Q: What surface does this nanobody cover on its target, a DUF7683 domain-containing protein from Gammaproteobacteria?

The target sequence is: MSNAIDGIKRAVAGYSKFANESGTHNIEVDYELKPIKLSLLQEWFDVDPEDEDVAARYLINSIEINEEQAKALQPYVIDGVIDLDKYDFRLECYTDE

The starting nanobody is: QVQLVESGGGLVQAGGSLTLSCVASGRRYLRKIIGWFRQAPGKEREFVAAIFRILGTTNYADSVKGRFTISRDDAKNTVYLQMNSLKPEETAVYYCAAGGNFPPNVDDIEFYYWGQGTQVTVSS

Here is the predicted structure of the unmutated complex.
């Protein structure tokens, strides 16, 4: 468990504001993030660092990004601009395969 | 965005075993949760088992607990469903599905991506 948590990488994904014919919103942009301290993410997303729900504590689920969070995340975007007028952005996580 | 390919279905006698495989490709953050569902003719699709691949946490439908085991091989992007002590009522098409949120829910939007299904037939 702890090794998988240490290997978590993060991205922000921009979803189309319009559903396709299947009813889903396609991901239009996908921006990799530089490493971010967990405590900063917990602060920006108002996450309890002692939450017993491990997925919540480590921000593992897909999380909607608001304007203030976009501003906080922008310096960590390797290549891209978080443009909330163009897409609905979510914070995503993954591990290397 | 995600492709899921099931395999391993077939004909088996009641009390027998099968292993289903699901090879998942596409965006890694959409493949964090892989689940198995099944659908018999004329019935609603029902949840069988799911795994949260990042943490290794698993969930099972009550009807299969103790008989089915879900597992993963992250190097192969594959999730397995080991089905033991199979019953005739478990005859169904088994589907692999991918979701983005934990915990999984059969009727939740987390399961947007589905494989083609693999037929499992359990004879009396």
């Amino acid at each position: 468990m702890s090794n998988a948590i240490d290997g978590i990488k993060r991205a922000v994904a921009g979803y189309s504001k319009f559903a396709n014919e299947s009813g889903t919103h396609n991901i239009e942009v996908d921006y990799e993030l530089k490493p971010i301290k967990l405590s900063l993410l917990q602060e920006w997303f108002d996450v309890d660092p002692e939450d017993e729900d491990v997925a919540a504590r480590y921000l593992i689920n897909s999380i909607e990004i608001n304007e203030e969070q976009a501003k906080a995340l922008q310096p960590y975007v390797i290549d891209g601009v978080i443009d909330l007028d163009k897409y609905d952005f979510r914070l995503e996580c993954y591990t290397d395969e | 965005q995600v492709q899921l390919v099931e395999s391993g279905g077939g004909l088996v006698q009641a009390g027998g075993s099968l292993t289903l495989s699901c090879v998942a490709s596409g965006r890694r953050y959409l493949r964090k949760i892989i689940g198995w569902f099944r659908q018999a003719p004329g019935k609603e699709r029902e949840f069988v088992a799911a795994i949260f691949r990042i943490l290794g946490t698993t969930n099972y439908a009550d009807s299969v607990k103790g008989r089915f085991t879900i597992s993963r091989d992250d190097a192969k992007n594959t999730v397995y469903l080991q089905m033991n002590s199979l019953k005739p009522e478990e005859t169904a098409v088994y589907y692999c599905a991918a979701g983005g949120n934990f915990p999984p829910n059969v009727d939740d939007i987390e399961f947007y991506y589905w494989g083609q299904g693999t037929q499992v037939t359990v004879s009396s």

A: It covers strands and neighboring loops, where the target's acidic Asp30 and Glu92 lie among Ile27, Ile60 and Tyr94. Numbering is sequential along each chain and follows no antibody scheme. All structures here are predicted, and each outcome comes from comparing computed interfaces, with nothing measured. Each variant is judged against the parent sequence, the best design up to that point.

Q: What happens with p.Phe52Asp and p.Phe102Trp together?

A: Phe52 in CDR2 rests against target Ile60, and Phe102 in CDR3 makes a backbone hydrogen bond to target Asn61. The variant outperforms the start in silico and becomes the parent sequence. Trp102 keeps that bond and reaches target Ala55, Asp52 only grazes Ile60, and binder Ile54 gains contact with target Tyr94. The larger ring plausibly helps, but neither substitution is tested alone.

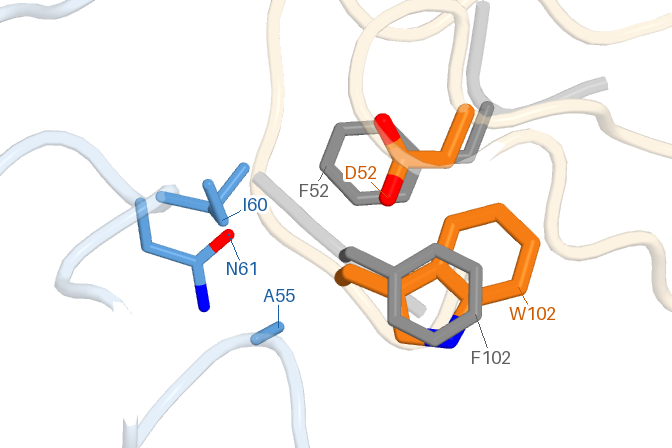
p.Phe102Trp and p.Phe52Asp are shown with target Ala55, Ile60 and Asn61, with old side chains gray, new ones orange and target residues blue. In every panel, a dashed line is a polar contact in that particular model; the text follows the consensus of the predictions, so the two can differ.

Q: And p.Arg27Asn with p.Gly100Gln?

A: Arg27 in CDR1 touches target Ile27 and forms a salt bridge with target Asp30, while Gly100 in CDR3 has no lasting contact. The modelled interface improves, and both substitutions are kept. Asn27 merely brushes Ile27, but Gln100 hydrogen-bonds to target Tyr15 and Glu92 and lies against Ser62. These polar contacts may outweigh the lost bridge, though other contacts also rearrange and the credit cannot be divided.

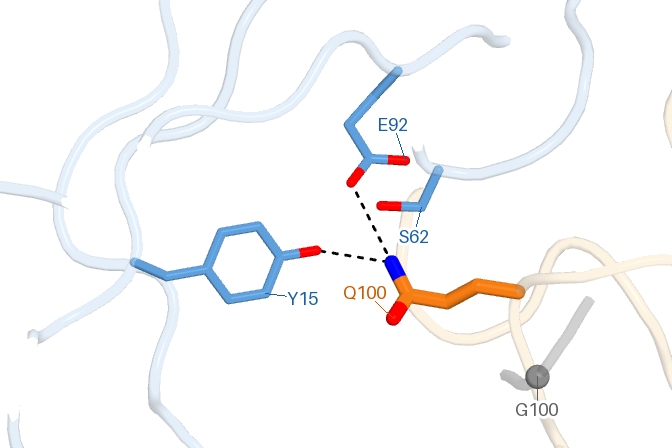
p.Gly100Gln is shown with target Tyr15, Ser62 and Glu92.

Q: How does p.Arg28Val fare?

A: In the current parent sequence, Arg28 in CDR1 forms salt bridges with target Asp30 and Glu32 and leans on Tyr94. The variant ranks far lower and is dropped. It has no reliable predicted placement, so its contacts are unknown. Presumably a short, neutral valine cannot replace a long, positive side chain beside these acids.

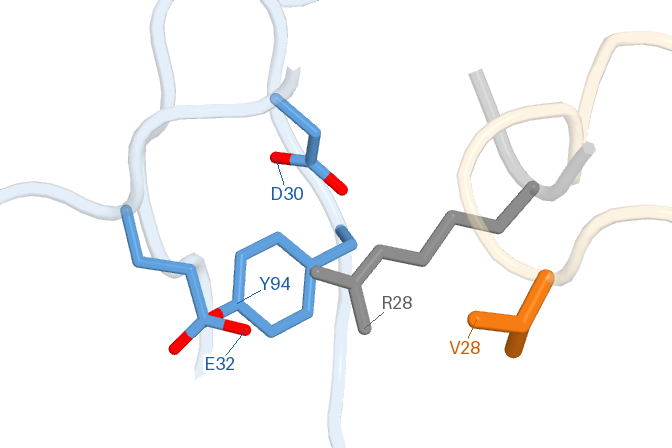
p.Arg28Val is overlaid on the parent pose, with target Asp30, Glu32 and Tyr94.

Q: What about p.Lys32Glu?

A: Lys32 in CDR1 pairs with target Glu92, hydrogen-bonds to the backbone of target Ile60 and touches Cys93. This variant underperforms greatly in silico, and lysine stays. No convincing pose emerges. Glutamate would face a like charge and could not donate the hydrogen bond, which probably explains the loss.

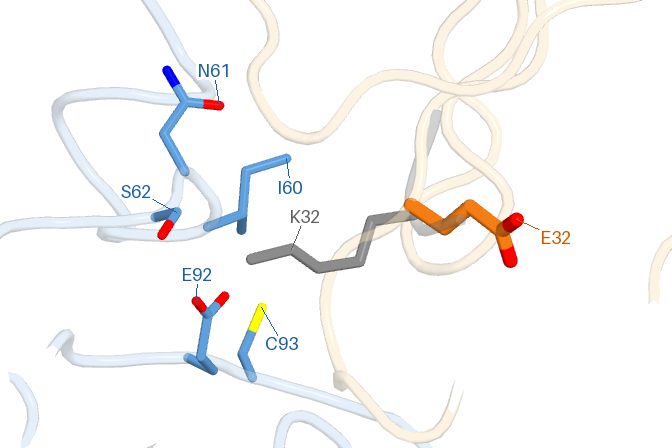
p.Lys32Glu is overlaid on the parent pose, with target Ile60, Asn61, Ser62, Glu92 and Cys93.

Q: What does p.Tyr29Phe do?

A: Tyr29 in CDR1 nestles among target Ala11, Ala13, Ile27, Asp30, Glu92, Cys93 and Tyr94, and hydrogen-bonds to Asp30. The ranking is essentially unchanged, so the parent sequence keeps tyrosine. Phenylalanine preserves the packing without the hydrogen bond, suggesting that the ring matters more than its hydroxyl.

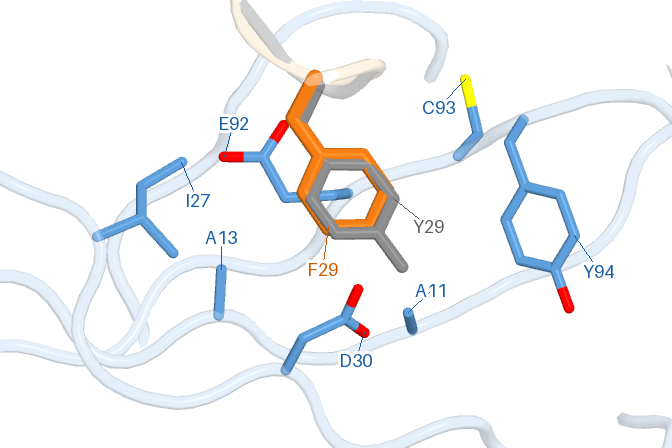
p.Tyr29Phe is shown among target Ala11, Ala13, Ile27, Asp30, Glu92, Cys93 and Tyr94.

Q: And its neighbor, with p.Leu30Gly?

A: Binder Leu30 lies against target Ile27. The modelled interface deteriorates sharply, and leucine is retained. Gly30 makes no persistent contact, and the nanobody shifts, with its Tyr29 losing target Ala11. Removing a hydrophobic contact and making the backbone more flexible may both unsettle CDR1.

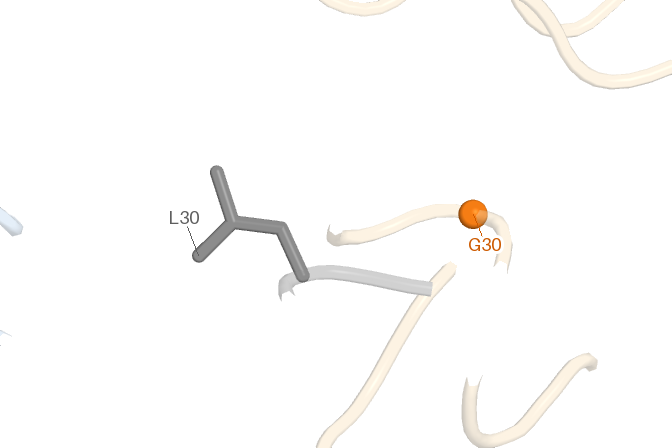
p.Leu30Gly is shown with the parent binder overlaid on the new pose and no target residue near enough to draw.

Q: What comes of p.Tyr29Pro?

A: It replaces the ring lying among target Ala13, Ile27, Tyr94 and their neighbors. The variant ranks far below the parent sequence and is set aside, with no dependable pose. Unlike phenylalanine, proline offers no broad aromatic face, and its constrained backbone may also distort the loop.

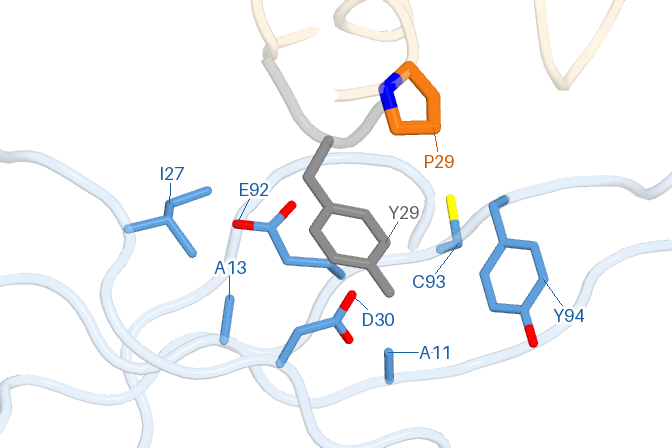
p.Tyr29Pro is overlaid on the parent pose, with target residues including Ala13, Ile27, Asp30 and Tyr94.

Q: How about p.Thr57Ile?

A: Thr57 in CDR2 has no consistent contact with the target. The variant ranks higher and becomes the parent sequence. Ile57 packs against Val54 and Ala55 in a target helix, while binder Asp52 and Leu55 settle against target Ile60 and Tyr58, respectively. A larger, nonpolar side chain seems to extend the interface over this hydrophobic patch.

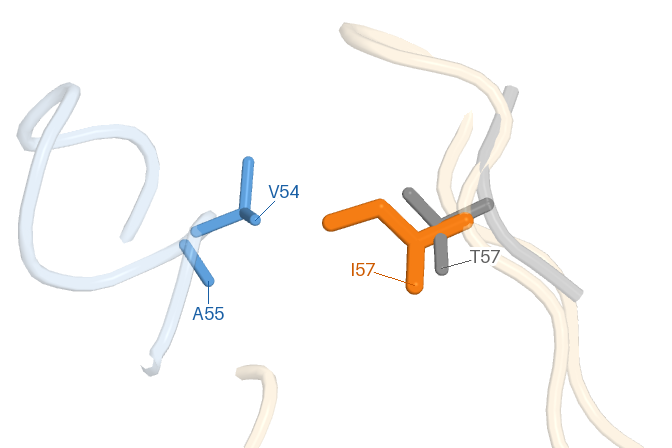
p.Thr57Ile is shown with target Val54 and Ala55.

Q: What happens when p.Arg31Lys accompanies p.Arg53Tyr?

A: Arg31 in CDR1 has no regular partner at this stage, while Arg53 in CDR2 forms a salt bridge with target Glu97. The pair underperforms by a wide margin in silico and is discarded. The nanobody cannot be placed with any certainty. Losing the charge at position 53 is a possible cause, but the lysine could also contribute.

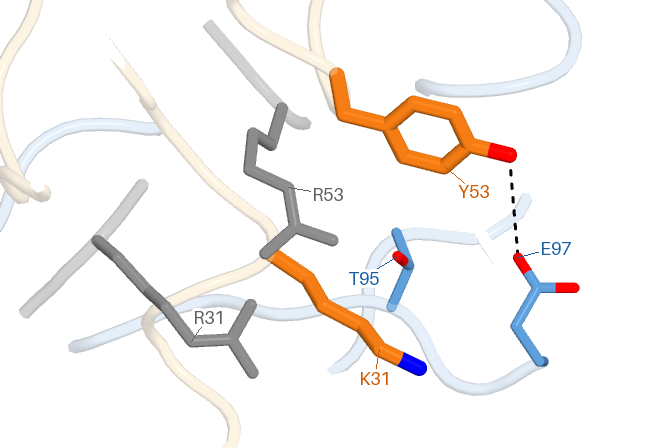
p.Arg53Tyr and p.Arg31Lys are shown with target Thr95 and Glu97.

Q: And p.Arg28Gln with p.Tyr29Trp?

A: Binder Arg28 bridges to target Asp30 and Glu32, and binder Tyr29 spreads over the target's strands and Ile27. The modelled interface deteriorates greatly, so neither substitution is kept. There is no trustworthy pose to inspect. Glutamine lacks the positive charge and tryptophan may be too bulky, but their effects cannot be separated.

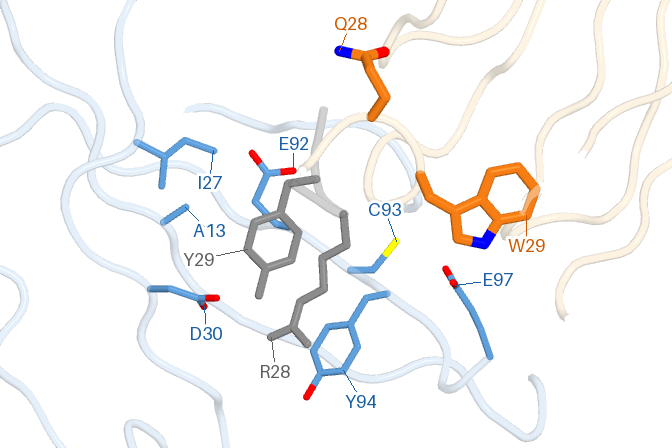
p.Tyr29Trp and p.Arg28Gln are overlaid on the parent pose, with target residues including Ile27, Asp30, Glu92 and Tyr94.

Q: How do p.Leu55Pro and p.Pro104Ser fare together?

A: Leu55 in CDR2 touches target Ile5, Tyr58 and Ile60, whereas Pro104 in CDR3 has no stable contact. This variant ranks much lower, and the parent sequence stands. Neither new residue holds a contact with the target, and binder Lys32 loses its bridge to target Glu92. Lost hydrophobic packing may be responsible, although adding or removing a proline could reshape either loop.

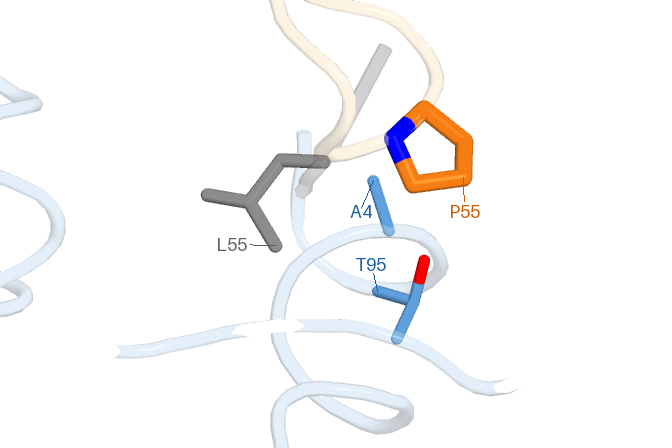
p.Leu55Pro is shown with target Ala4 and Thr95, with the parent binder overlaid on the new pose.

Q: What about p.Asn27Leu with p.Ile54Met?

A: Binder Asn27 grazes target Ile27, and Ile54 in CDR2 sits among target Ile8, Ile60, Cys93, Tyr94 and Thr95. The variant underperforms in silico and is not adopted. Leu27 only skims the target, Met54 loses Ile8, and binder Arg28 trades target Asp30 and Glu32 for Asp96. Either a poorer fit of methionine or a disturbance of CDR1 could account for this.

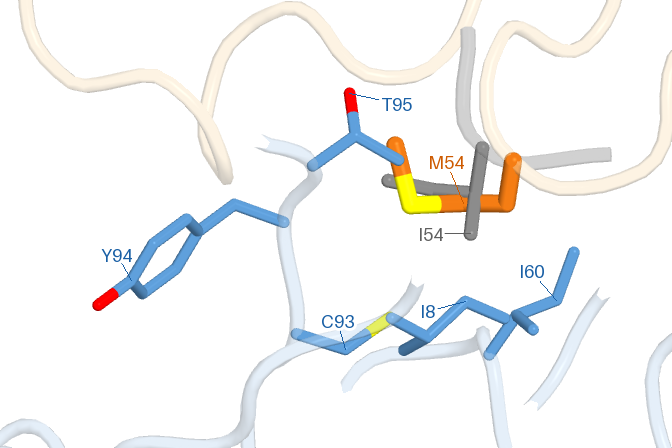
p.Ile54Met is shown with target Ile8, Ile60, Cys93, Tyr94 and Thr95.

Q: And p.Asn27Val on its own?

A: Asn27 has just that glancing contact with target Ile27. The variant ranks far lower, so asparagine remains. Val27 lightly touches target Thr95 and Glu97, and binder Tyr29 loses target Ala11, Ala13 and Ile27. Valine branches close to the backbone and may change the loop's shape, so a residue with little contact could matter by positioning its neighbors.

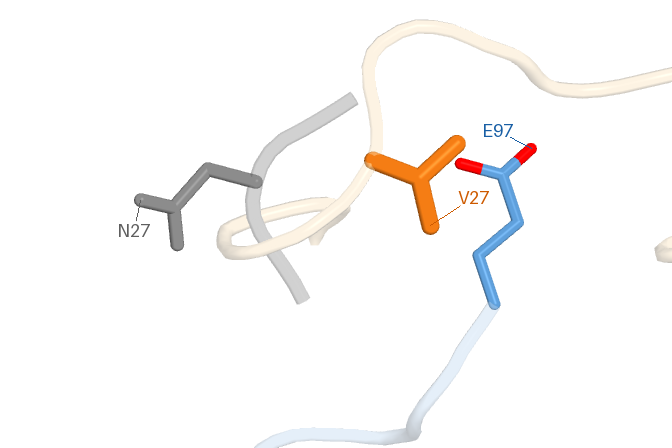
p.Asn27Val is shown with target Glu97, with the parent binder overlaid on the new pose.

Q: What does p.Asp107Glu do?

A: Asp107 in CDR3 makes no sustained contact with the target. The modelled interface improves, and the substitution joins the parent sequence. Glu107 has no steady partner either, while binder Asp52 and Gln100 lose their packing against target Ile60 and Ser62, respectively. The contacts do not explain this gain.

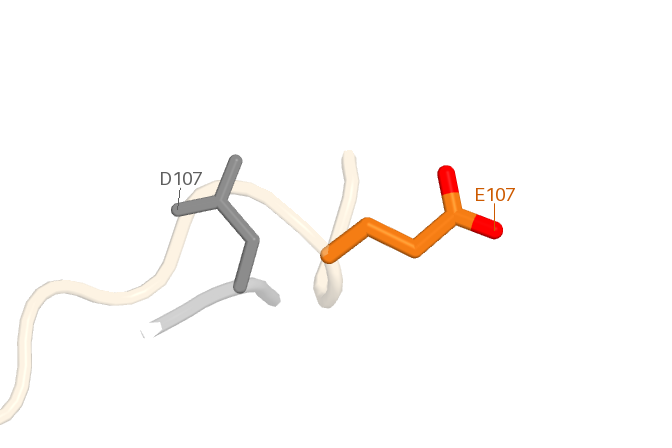
p.Asp107Glu is shown with no target residue near enough to draw.

Q: What comes of p.Leu30Lys with p.Asp52Ser?

A: Binder Leu30 rests on target Ile27, and binder Asp52 scarcely reaches target Ile60. The variant underperforms severely in silico and is dropped, with no credible pose predicted. The earlier glycine result makes the loss of leucine a reasonable suspect, though a role for the serine cannot be excluded.

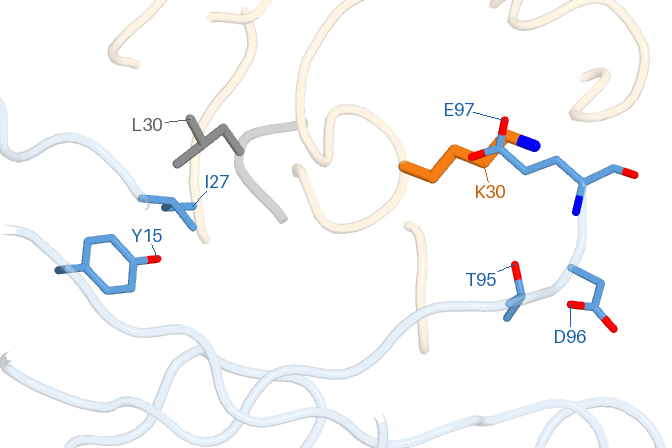
p.Leu30Lys is overlaid on the parent pose, with target Tyr15, Ile27, Thr95, Asp96 and Glu97.

Q: How does p.Gln100Tyr fare?

A: Gln100 in CDR3 hydrogen-bonds to target Tyr15. The variant ranks lower, and glutamine stays. Tyr100 lies against target Ser62 but lacks that bond, suggesting that a well-placed amide suits this polar spot better than a large ring.

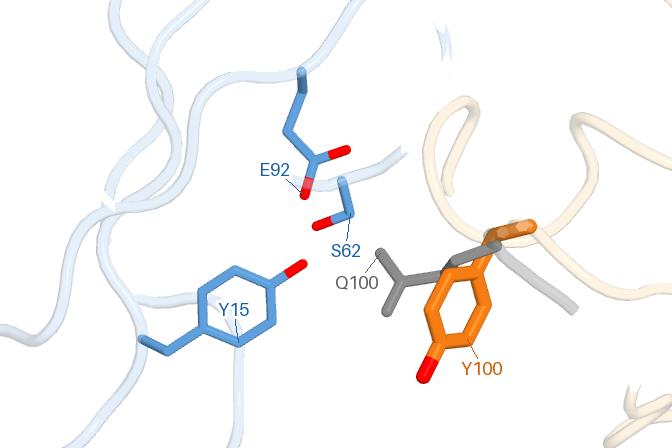
p.Gln100Tyr is shown with target Tyr15, Ser62 and Glu92.

Q: Which design ranks highest overall?

A: The one carrying p.Arg27Asn, p.Phe52Asp, p.Thr57Ile, p.Gly100Gln, p.Phe102Trp and p.Asp107Glu. It far outperforms the start in silico and its interface is confidently predicted, although whether it really binds is unknown.

Its sequence is: QVQLVESGGGLVQAGGSLTLSCVASGNRYLRKIIGWFRQAPGKEREFVAAIDRILGITNYADSVKGRFTISRDDAKNTVYLQMNSLKPEETAVYYCAAGQNWPPNVEDIEFYYWGQGTQVTVSS

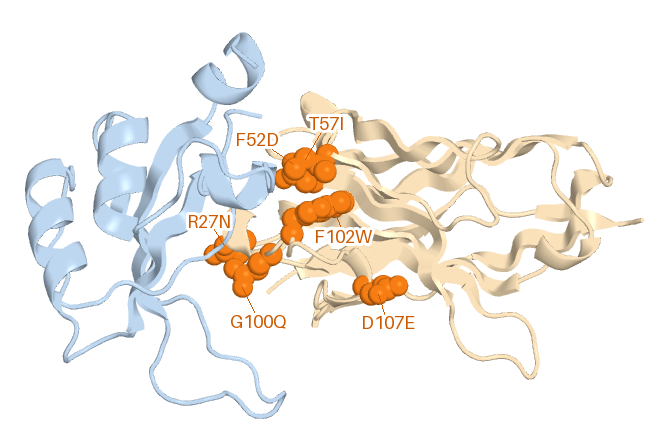
The whole final complex is shown with the target pale blue, the binder pale orange and side chains that differ from the start as orange spheres.

Q: What does this target want from a binder?

A: In CDR1, the predictions favor positive charges flanking a hydrophobic center. Binder Arg28 meets target Asp30 and Glu32, and binder Lys32 meets target Glu92. Between them, tyrosine or phenylalanine at position 29 covers the strands, Leu30 covers target Ile27, and Arg31 reaches target Glu97 in the final model.

In CDR2, they favor branched hydrophobic side chains, with binder Ile54 and Leu55 around target Ile60, and binder Ile57 on target Val54 and Ala55. In CDR3, the favored design uses hydrogen bonds: Gln100 to target Tyr15, Asn101 to the backbone of target Ser62, and the Trp102 backbone to target Asn61, with its ring on Ala55.

The predictions argue against removing the charge at binder position 28 or reversing it at 32, and against valine at 27, proline at 29, glycine at 30 or tyrosine at 100. They also suggest keeping binder Arg53, Ile54 and Leu55, though that evidence comes only from paired substitutions.